# A nanobody against a sigma-70 region 2 domain

The site posed a mixed chemical problem: a helical surface with aliphatic and aromatic side chains set close to long, positively charged ones, and a polar loop at its edge. A binder had to cover the greasy parts without stranding any charge. The target was an RNA polymerase sigma-70 region 2 domain-containing protein from a Verrucomicrobiota bacterium, and the binder was a nanobody (VHH).

Target sequence: MDNHEQFTRRWTEAQPIVAGYINAVVADFQEAEDLLQNVAVILLRKFPEYDAQRPFVAWAIGIAKREVLMARRHHARNFLCYPTIAMDNKNVIDNRGHR

Starting nanobody: QVKLEESGGGLVQAGGSLRLSCAASGSTDSLDNMGWFRQAPGKEREFVADIDLDIGFIYYADSVKGRFTIYRDNYKNTVYLQMNSLKPEDTAVYYCNAQDGEPFDKYWGQGTQVTVSS

This is the structural model for those sequences.
Amino acid sequence: MDNHEQFTRRWTEAQPIVAGYINAVVADFQEAEDLLQNVAVILLRKFPEYDAQRPFVAWAIGIAKREVLMARRHHARNFLCYPTIAMDNKNVIDNRGHR
Amino acid sequence: QVKLEESGGGLVQAGGSLRLSCAASGSTDSLDNMGWFRQAPGKEREFVADIDLDIGFIYYADSVKGRFTIYRDNYKNTVYLQMNSLKPEDTAVYYCNAQDGEPFDKYWGQGTQVTVSS
């Protein structure tokens, strides 16, 4: 069986759950769609490393969490380009899905 | 390095209950998931349950869903597996497993025997 066919079957089952997570923690629709696409590309590229004894969706959520974190660090750095008392943890960063 | 220690296995009659514990120690800050696998004699190790340590998503194998419950102690780096309505086919060595996020290193406990008599 082709690795791409095996991946496609597993991703088809996992994608609604991954999309639900991303949409719950990322408010901007286009950013959420871009992140979902990035997760799919990363999962496909890393599929040979996937441990089939573990649920695919758990692995996919782990990748999605990492991609959301990277996106938040990029946004936080862009907003925190000057010394400010209010920008580190209280008003901007804490509202971006630390749950 | 992460060290995992299981406890709580034993012998129980069909229909009975057991609770397994797995305590993680060492460099645990980077762990994404903790969970349980099991291996019966002559069979391949199989997935049982898993909990995401950050967002709390829980996953079960179909064969245990509704009978087993995984949960964690937020203060002790410990996960538990409550096993109810046990069947003889649940007889296995149960292994605690943990994974970090990158590079997806896996950590395994030594295993604890669960034996369910008919």

All structures and outcomes here were model predictions, and none was tested by experiment. Numbering runs sequentially along each chain, with no antibody scheme. Every swap was made in the nanobody, on the best design up to that point, called the current lead.

## CDR1 and the helical face

The first mutant was D32->N, in CDR1, where the aspartate formed a salt bridge with target K65. There was reason to expect binding neither stronger nor weaker, and the starting design remained the lead. N32 hydrogen-bonded to the same lysine, which suggested that a neutral polar group could stand in for the charge.

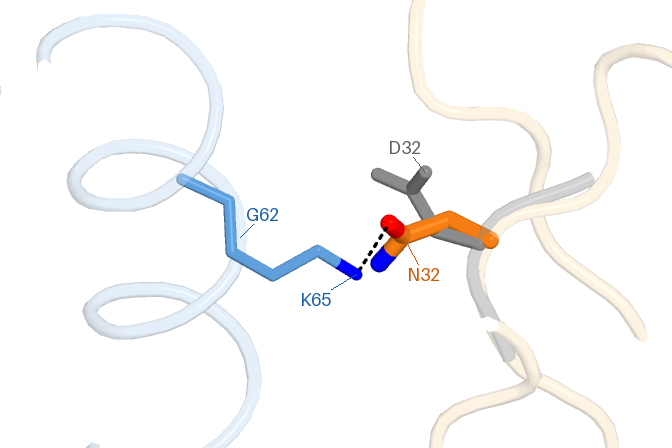
D32->N near target G62 and K65, with the old side chain in gray, the new one in orange and target residues in blue. The close-ups each come from a single predicted structure, whose polar contacts are dashed; some don't hold up in repeat predictions, and the text doesn't count them.

D32->L replaced that same partner of target K65 with a hydrocarbon. This mutant was predicted to underperform the current lead and was dropped. The model could not place it reliably, so its contacts were unknown. Leucine's side chain cannot hydrogen-bond as aspartate and asparagine can, which may have been the difficulty.

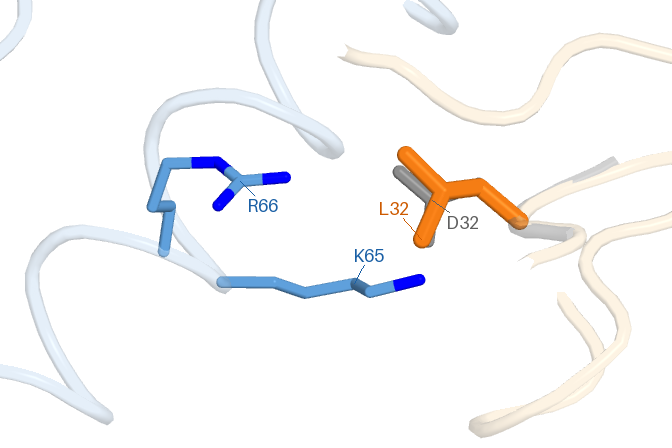
D32->L laid onto the earlier design's pose, near target K65 and R66.

## CDR3 and the target's loop

K106->D reversed a charge in CDR3, where the lysine lay against target D51 and formed a salt bridge with it. Predicted binding went sharply up, and the mutant became the current lead. The pose shifted, and D106 paired with target R54, which lost its salt bridge to binder D50. The swap probably helped by replacing a positive charge near that arginine with a complementary one.

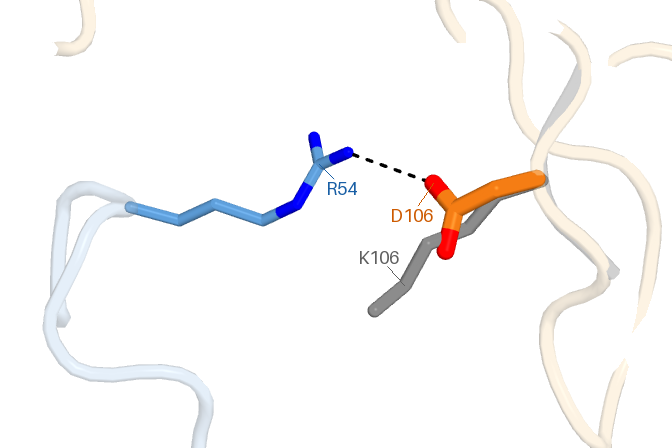
K106->D beside target R54, with the old binder laid onto the new pose.

## The CDRs along the helices

D32->N + D52->I removed the CDR1 and CDR2 carboxylates that were paired with target K65; D52 had also rested against that lysine. Binding was expected to be stronger, and both swaps were carried forward.

The nanobody adopted a different pose. N32 hydrogen-bonded to the backbone of target A58 and G62, while I52 settled against target V57, A58 and I61. Burying that nonpolar patch was a plausible source of the gain. D32->N had been neutral earlier, but neither swap was tested alone on this lead, so the credit belonged to the pair.

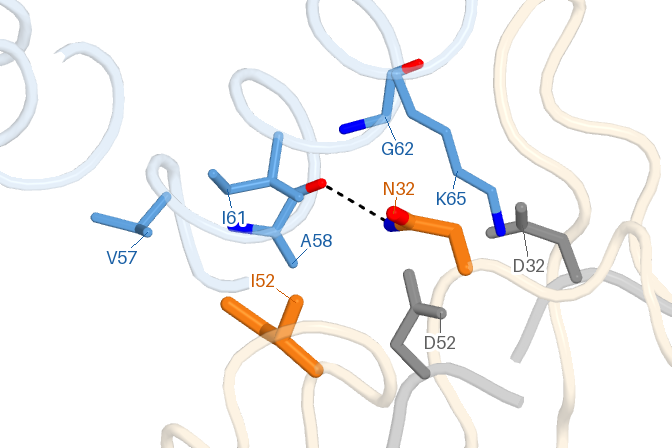
D32->N + D52->I with target V57, A58, I61, G62 and K65.

G101->A added a methyl group in CDR3, where the glycine had only grazed target G62. In the model this mutant outperformed the current lead and replaced it. A101 leaned on target K65 and the pose adjusted: binder N32 reached target I61, and binder D54 gained a hydrogen bond to target Y21. Binder E102 left target K46 and R66 for a salt bridge with R73. The methyl may have filled a small gap or steadied the loop.

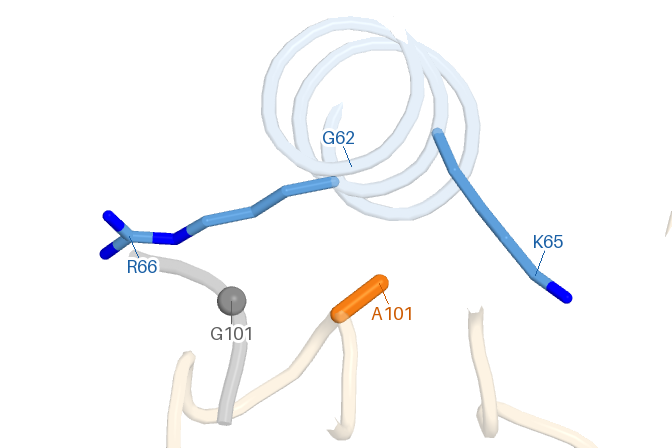
G101->A near target G62, K65 and R66.

I52->V shortened the CDR2 side chain that covered target V57, A58 and I61. Modelled binding went down, and isoleucine stayed. Valine still touched A58 and I61 but no longer reached V57, and in the shifted pose framework R45 lost its backbone hydrogen bond to target Q53. The patch appeared to need isoleucine's extra carbon.

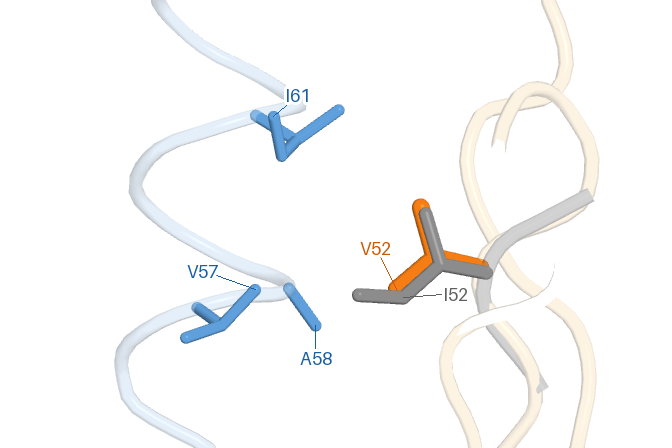
I52->V against target V57, A58 and I61.

G56->F + I58->S changed CDR2 residues that had no consistent contact with the target. There was reason to expect much weaker binding, and the pair was discarded. Neither new residue found a steady partner. The pose moved, bringing binder D50 onto target P55 and binder E102 onto target R66, but binder N32 lost its hold on target I61 and G62. A change in loop shape was a possible cause, though it could not be assigned to either swap.

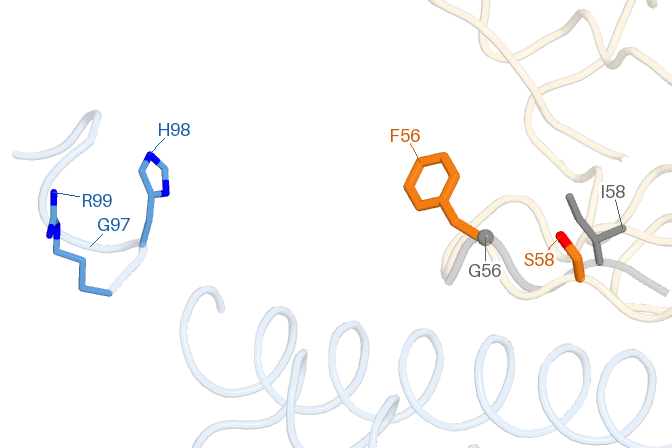
G56->F + I58->S, with target G97, H98 and R99.

## Polar contacts across the site

Q99->Y altered a CDR3 glutamine that lay along target R54 and hydrogen-bonded to it. The mutant was predicted to fall far short of the current lead. Y99 made only glancing contact with the arginine. A rigid ring apparently could not put a polar group where the flexible glutamine had placed its amide.

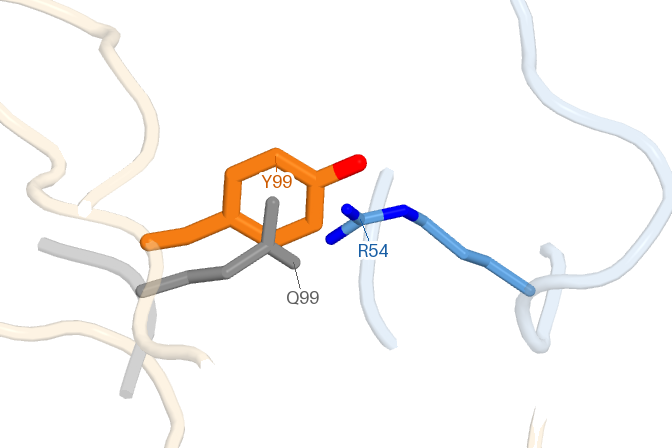
Q99->Y beside target R54.

D54->I replaced a CDR2 aspartate that touched target Y21 and K65, hydrogen-bonding to the tyrosine and forming a salt bridge with the lysine. Computed binding went down against the current lead. I54 kept only nonpolar contact with Y21, and as the pose shifted, binder N32 came away from target I61 and G62. Hydrophobic contact seemed a poor exchange for the carboxylate's polar bonds.

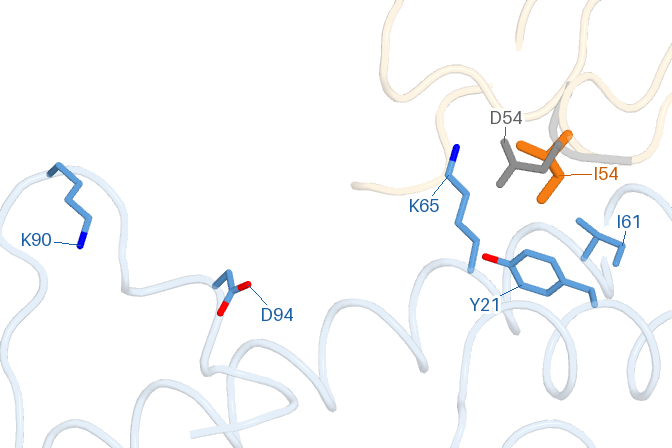
D54->I with target Y21, I61 and K65 among the residues drawn.

E102->R reversed a CDR3 charge that rested on target L69 and paired with target R73. Binding was expected to be about the same, so the lead was unchanged. In a shifted pose, R102 still lay on L69 but brought its positive charge close to R73. The salt bridge therefore seemed to contribute little, perhaps because water screened it.

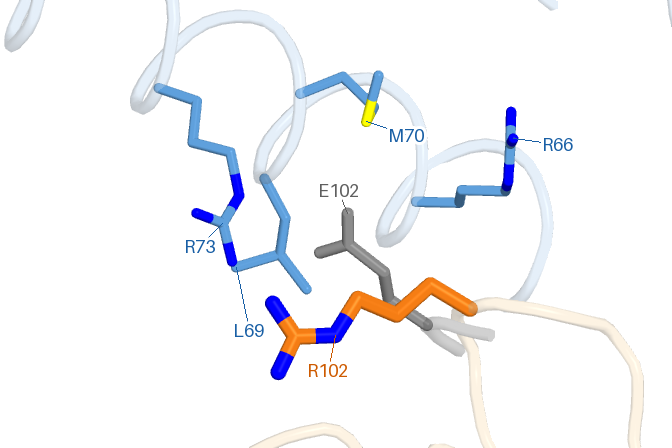
E102->R near target R66, L69, M70 and R73.

## The rim and the pocket around target R54

D29->W put a large ring in CDR1, where the aspartate had just brushed target K65. This mutant roughly matched the current lead in predicted binding and was not adopted. The pose shifted, but W29 was no more engaged with K65. The position probably lay too far out for added bulk to matter.

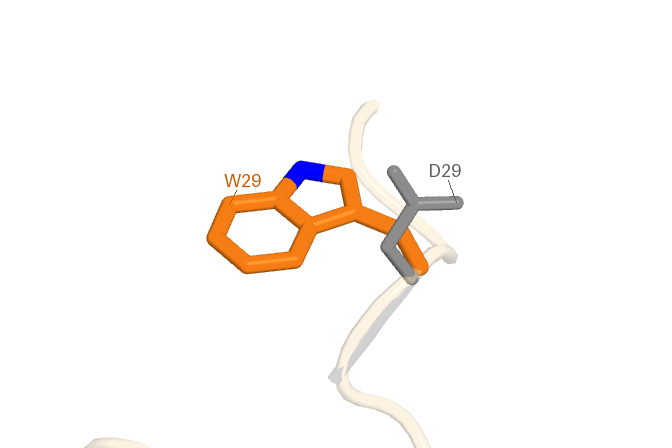
D29->W, with the old binder laid onto the new pose and no target residue near enough to draw.

D29->G + D106->N removed the carboxylate that brushed target K65 and the one paired with target R54. Modelled binding went far down. The pose moved, G29 remained marginal, and N106 made a hydrogen bond to R54 in place of the salt bridge. Since position 29 had tolerated tryptophan, the lost charge at 106 was the likelier cause, although glycine could also have loosened CDR1.

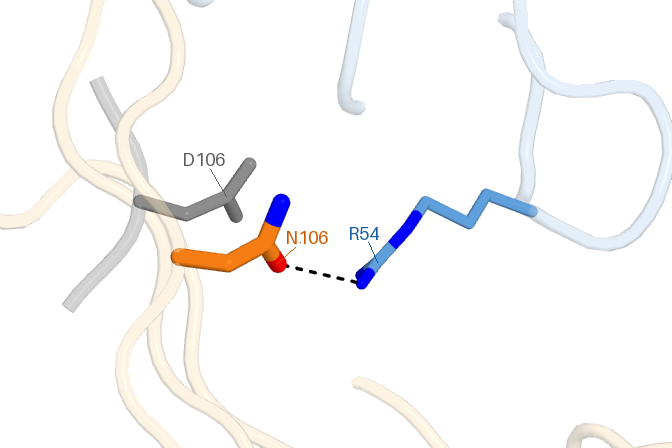
D106->N beside target R54.

I58->T changed a CDR2 residue with no stable target partner. There was reason to expect little change in binding, and the current lead stood. T58 likewise made no lasting contact. With a shift in pose, binder D50 met target P55, while framework R45 lost its backbone hydrogen bond to target Q53. The tolerance suggested that G56->F had been the costly half of the earlier pair, though serine itself was never tested alone.

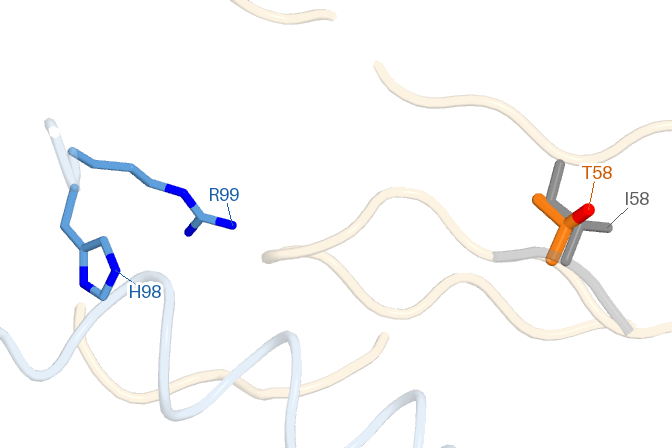
I58->T with target H98 and R99.

D29->Y + Q99->W placed aromatics at the position skimming target K65 and at the glutamine bonded to target R54. The mutant was predicted to underperform the current lead by a wide margin. In the shifted pose Y29 hardly met K65, while W99 lay against target R54 and W59 without the hydrogen bond. The swaps were not separated, but the result echoed Q99->Y and pointed to a need for the amide.

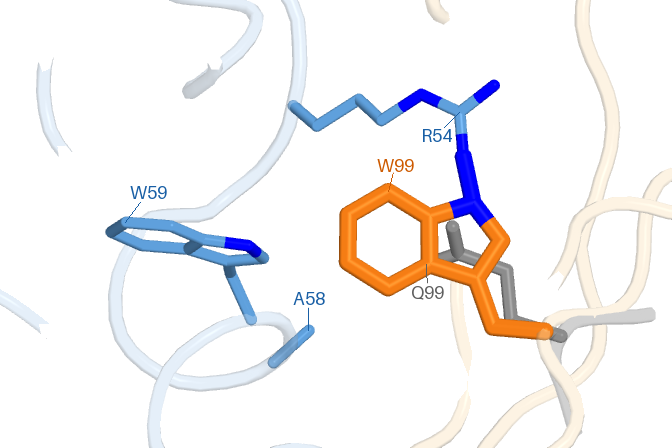
Q99->W with target R54, A58 and W59.

## CDR3 and CDR2 around target K65 and Y21

A101->E lengthened and charged the CDR3 residue resting on target K65. Predicted binding fell steeply. E101 kept that contact and added a salt bridge to K65, and binder E102 returned to target K46 and R66. However, the pose shifted, binder N32 lost its packing against target I61 and G62, and framework F47 lost a backbone hydrogen bond to target Q53. Glutamate was probably too large for a space that suited alanine.

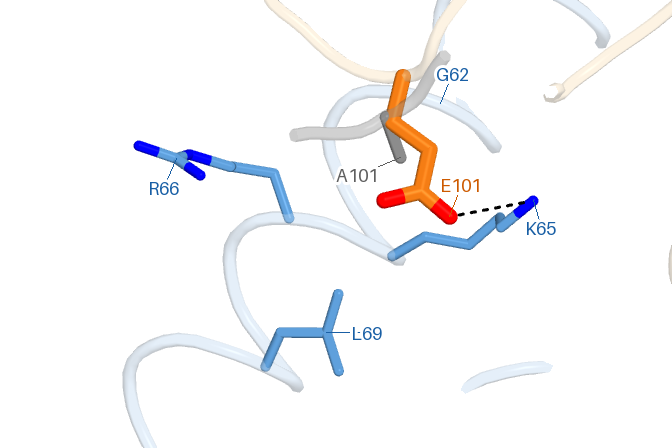
A101->E among target G62, K65, R66 and L69.

G56->R gave a long side chain to a CDR2 glycine that had no regular target contact. Binding was expected to be far weaker than the current lead's. R56 found no steady partner either, and nearby binder D54 lost its hydrogen bond to target Y21. The contacts hardly explained so large a drop. Both mutants lacking G56 had fared badly, so the turn may have required backbone angles that favor glycine.

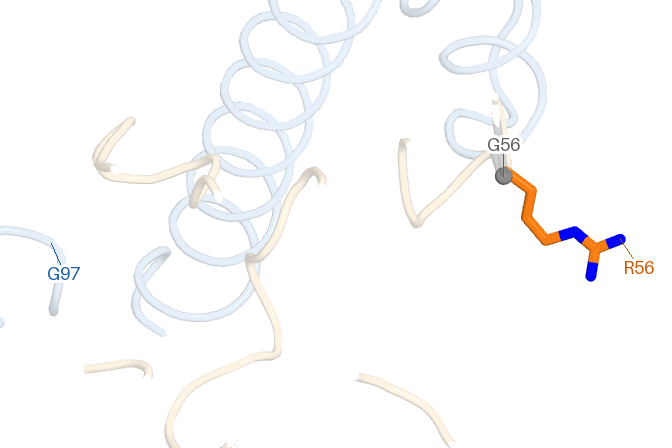
G56->R near target G97.

D54->M + F57->V changed the CDR2 aspartate bonded to target Y21 and K65, along with the phenylalanine lying on target I17. The computed result was far below the current lead. M54 touched Y21 and K65 without the polar bonds, and V57 on the binder made no steady contact. Binder N32 also slid off its packing against target I61 and G62. The loss at 54 resembled D54->I, and the missing ring may have added to it.

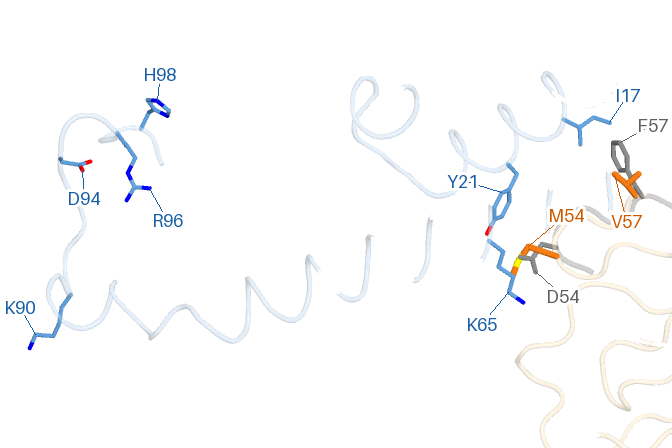
D54->M + F57->V with target I17, Y21 and K65 among the residues drawn.

I55->F + I58->L altered a CDR2 residue seated on target Y21 and I61 and another with no steady target contact. Predicted binding dropped a long way. F55 touched the same partners and L58 stayed unengaged, but the pose shifted. Binder I52 lost target I61, and binder N32 and D54 lost their hydrogen bonds to the target's G62 backbone and Y21, respectively. Crowding by the ring seemed likely, although neither swap was isolated.

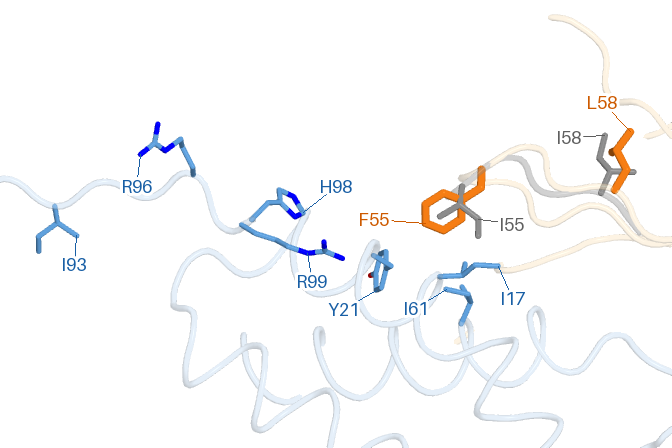
I55->F + I58->L with target I17, Y21 and I61 among the residues drawn.

## What the target wanted

The best design overall carried D32->N + D52->I + G101->A + K106->D. It was predicted to bind far better than the starting nanobody, with a confidently modelled interface.

Final nanobody: QVKLEESGGGLVQAGGSLRLSCAASGSTDSLNNMGWFRQAPGKEREFVADIILDIGFIYYADSVKGRFTIYRDNYKNTVYLQMNSLKPEDTAVYYCNAQDAEPFDDYWGQGTQVTVSS

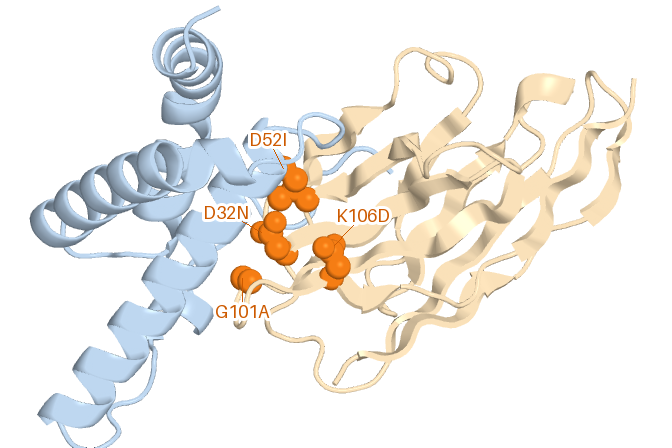
The whole final complex, with the target in pale blue, the binder in pale orange and the side chains that differ from the start as orange spheres.

At the target's loop, the predictions favored surrounding R54 with an aspartate at binder position 106 and the amides of binder Q99 and N97. Framework F37, R45 and F47 supported this end by contacting target Q53, R54 and P55.

On the helices, they favored close fit: isoleucine at binder 52 over target V57, A58 and I61, asparagine at 32 against the target backbone, and alanine at 101 on target K65. Binder D54 supplied a carboxylate for target Y21 and K65. Binder I55 and F57 covered the nonpolar surface toward target I17, though they were varied only in pairs, and binder F104, never varied, lay on target W59.

Binder positions 29, 58 and 102 each tolerated a swap without gain. The predictions argued against aromatics at 99, hydrophobes at 54, leucine at 32, valine at 52, glutamate at 101, removing the negative charge at 106 and replacing G56. A new salt bridge was not worth having when it came at the cost of neighboring contacts.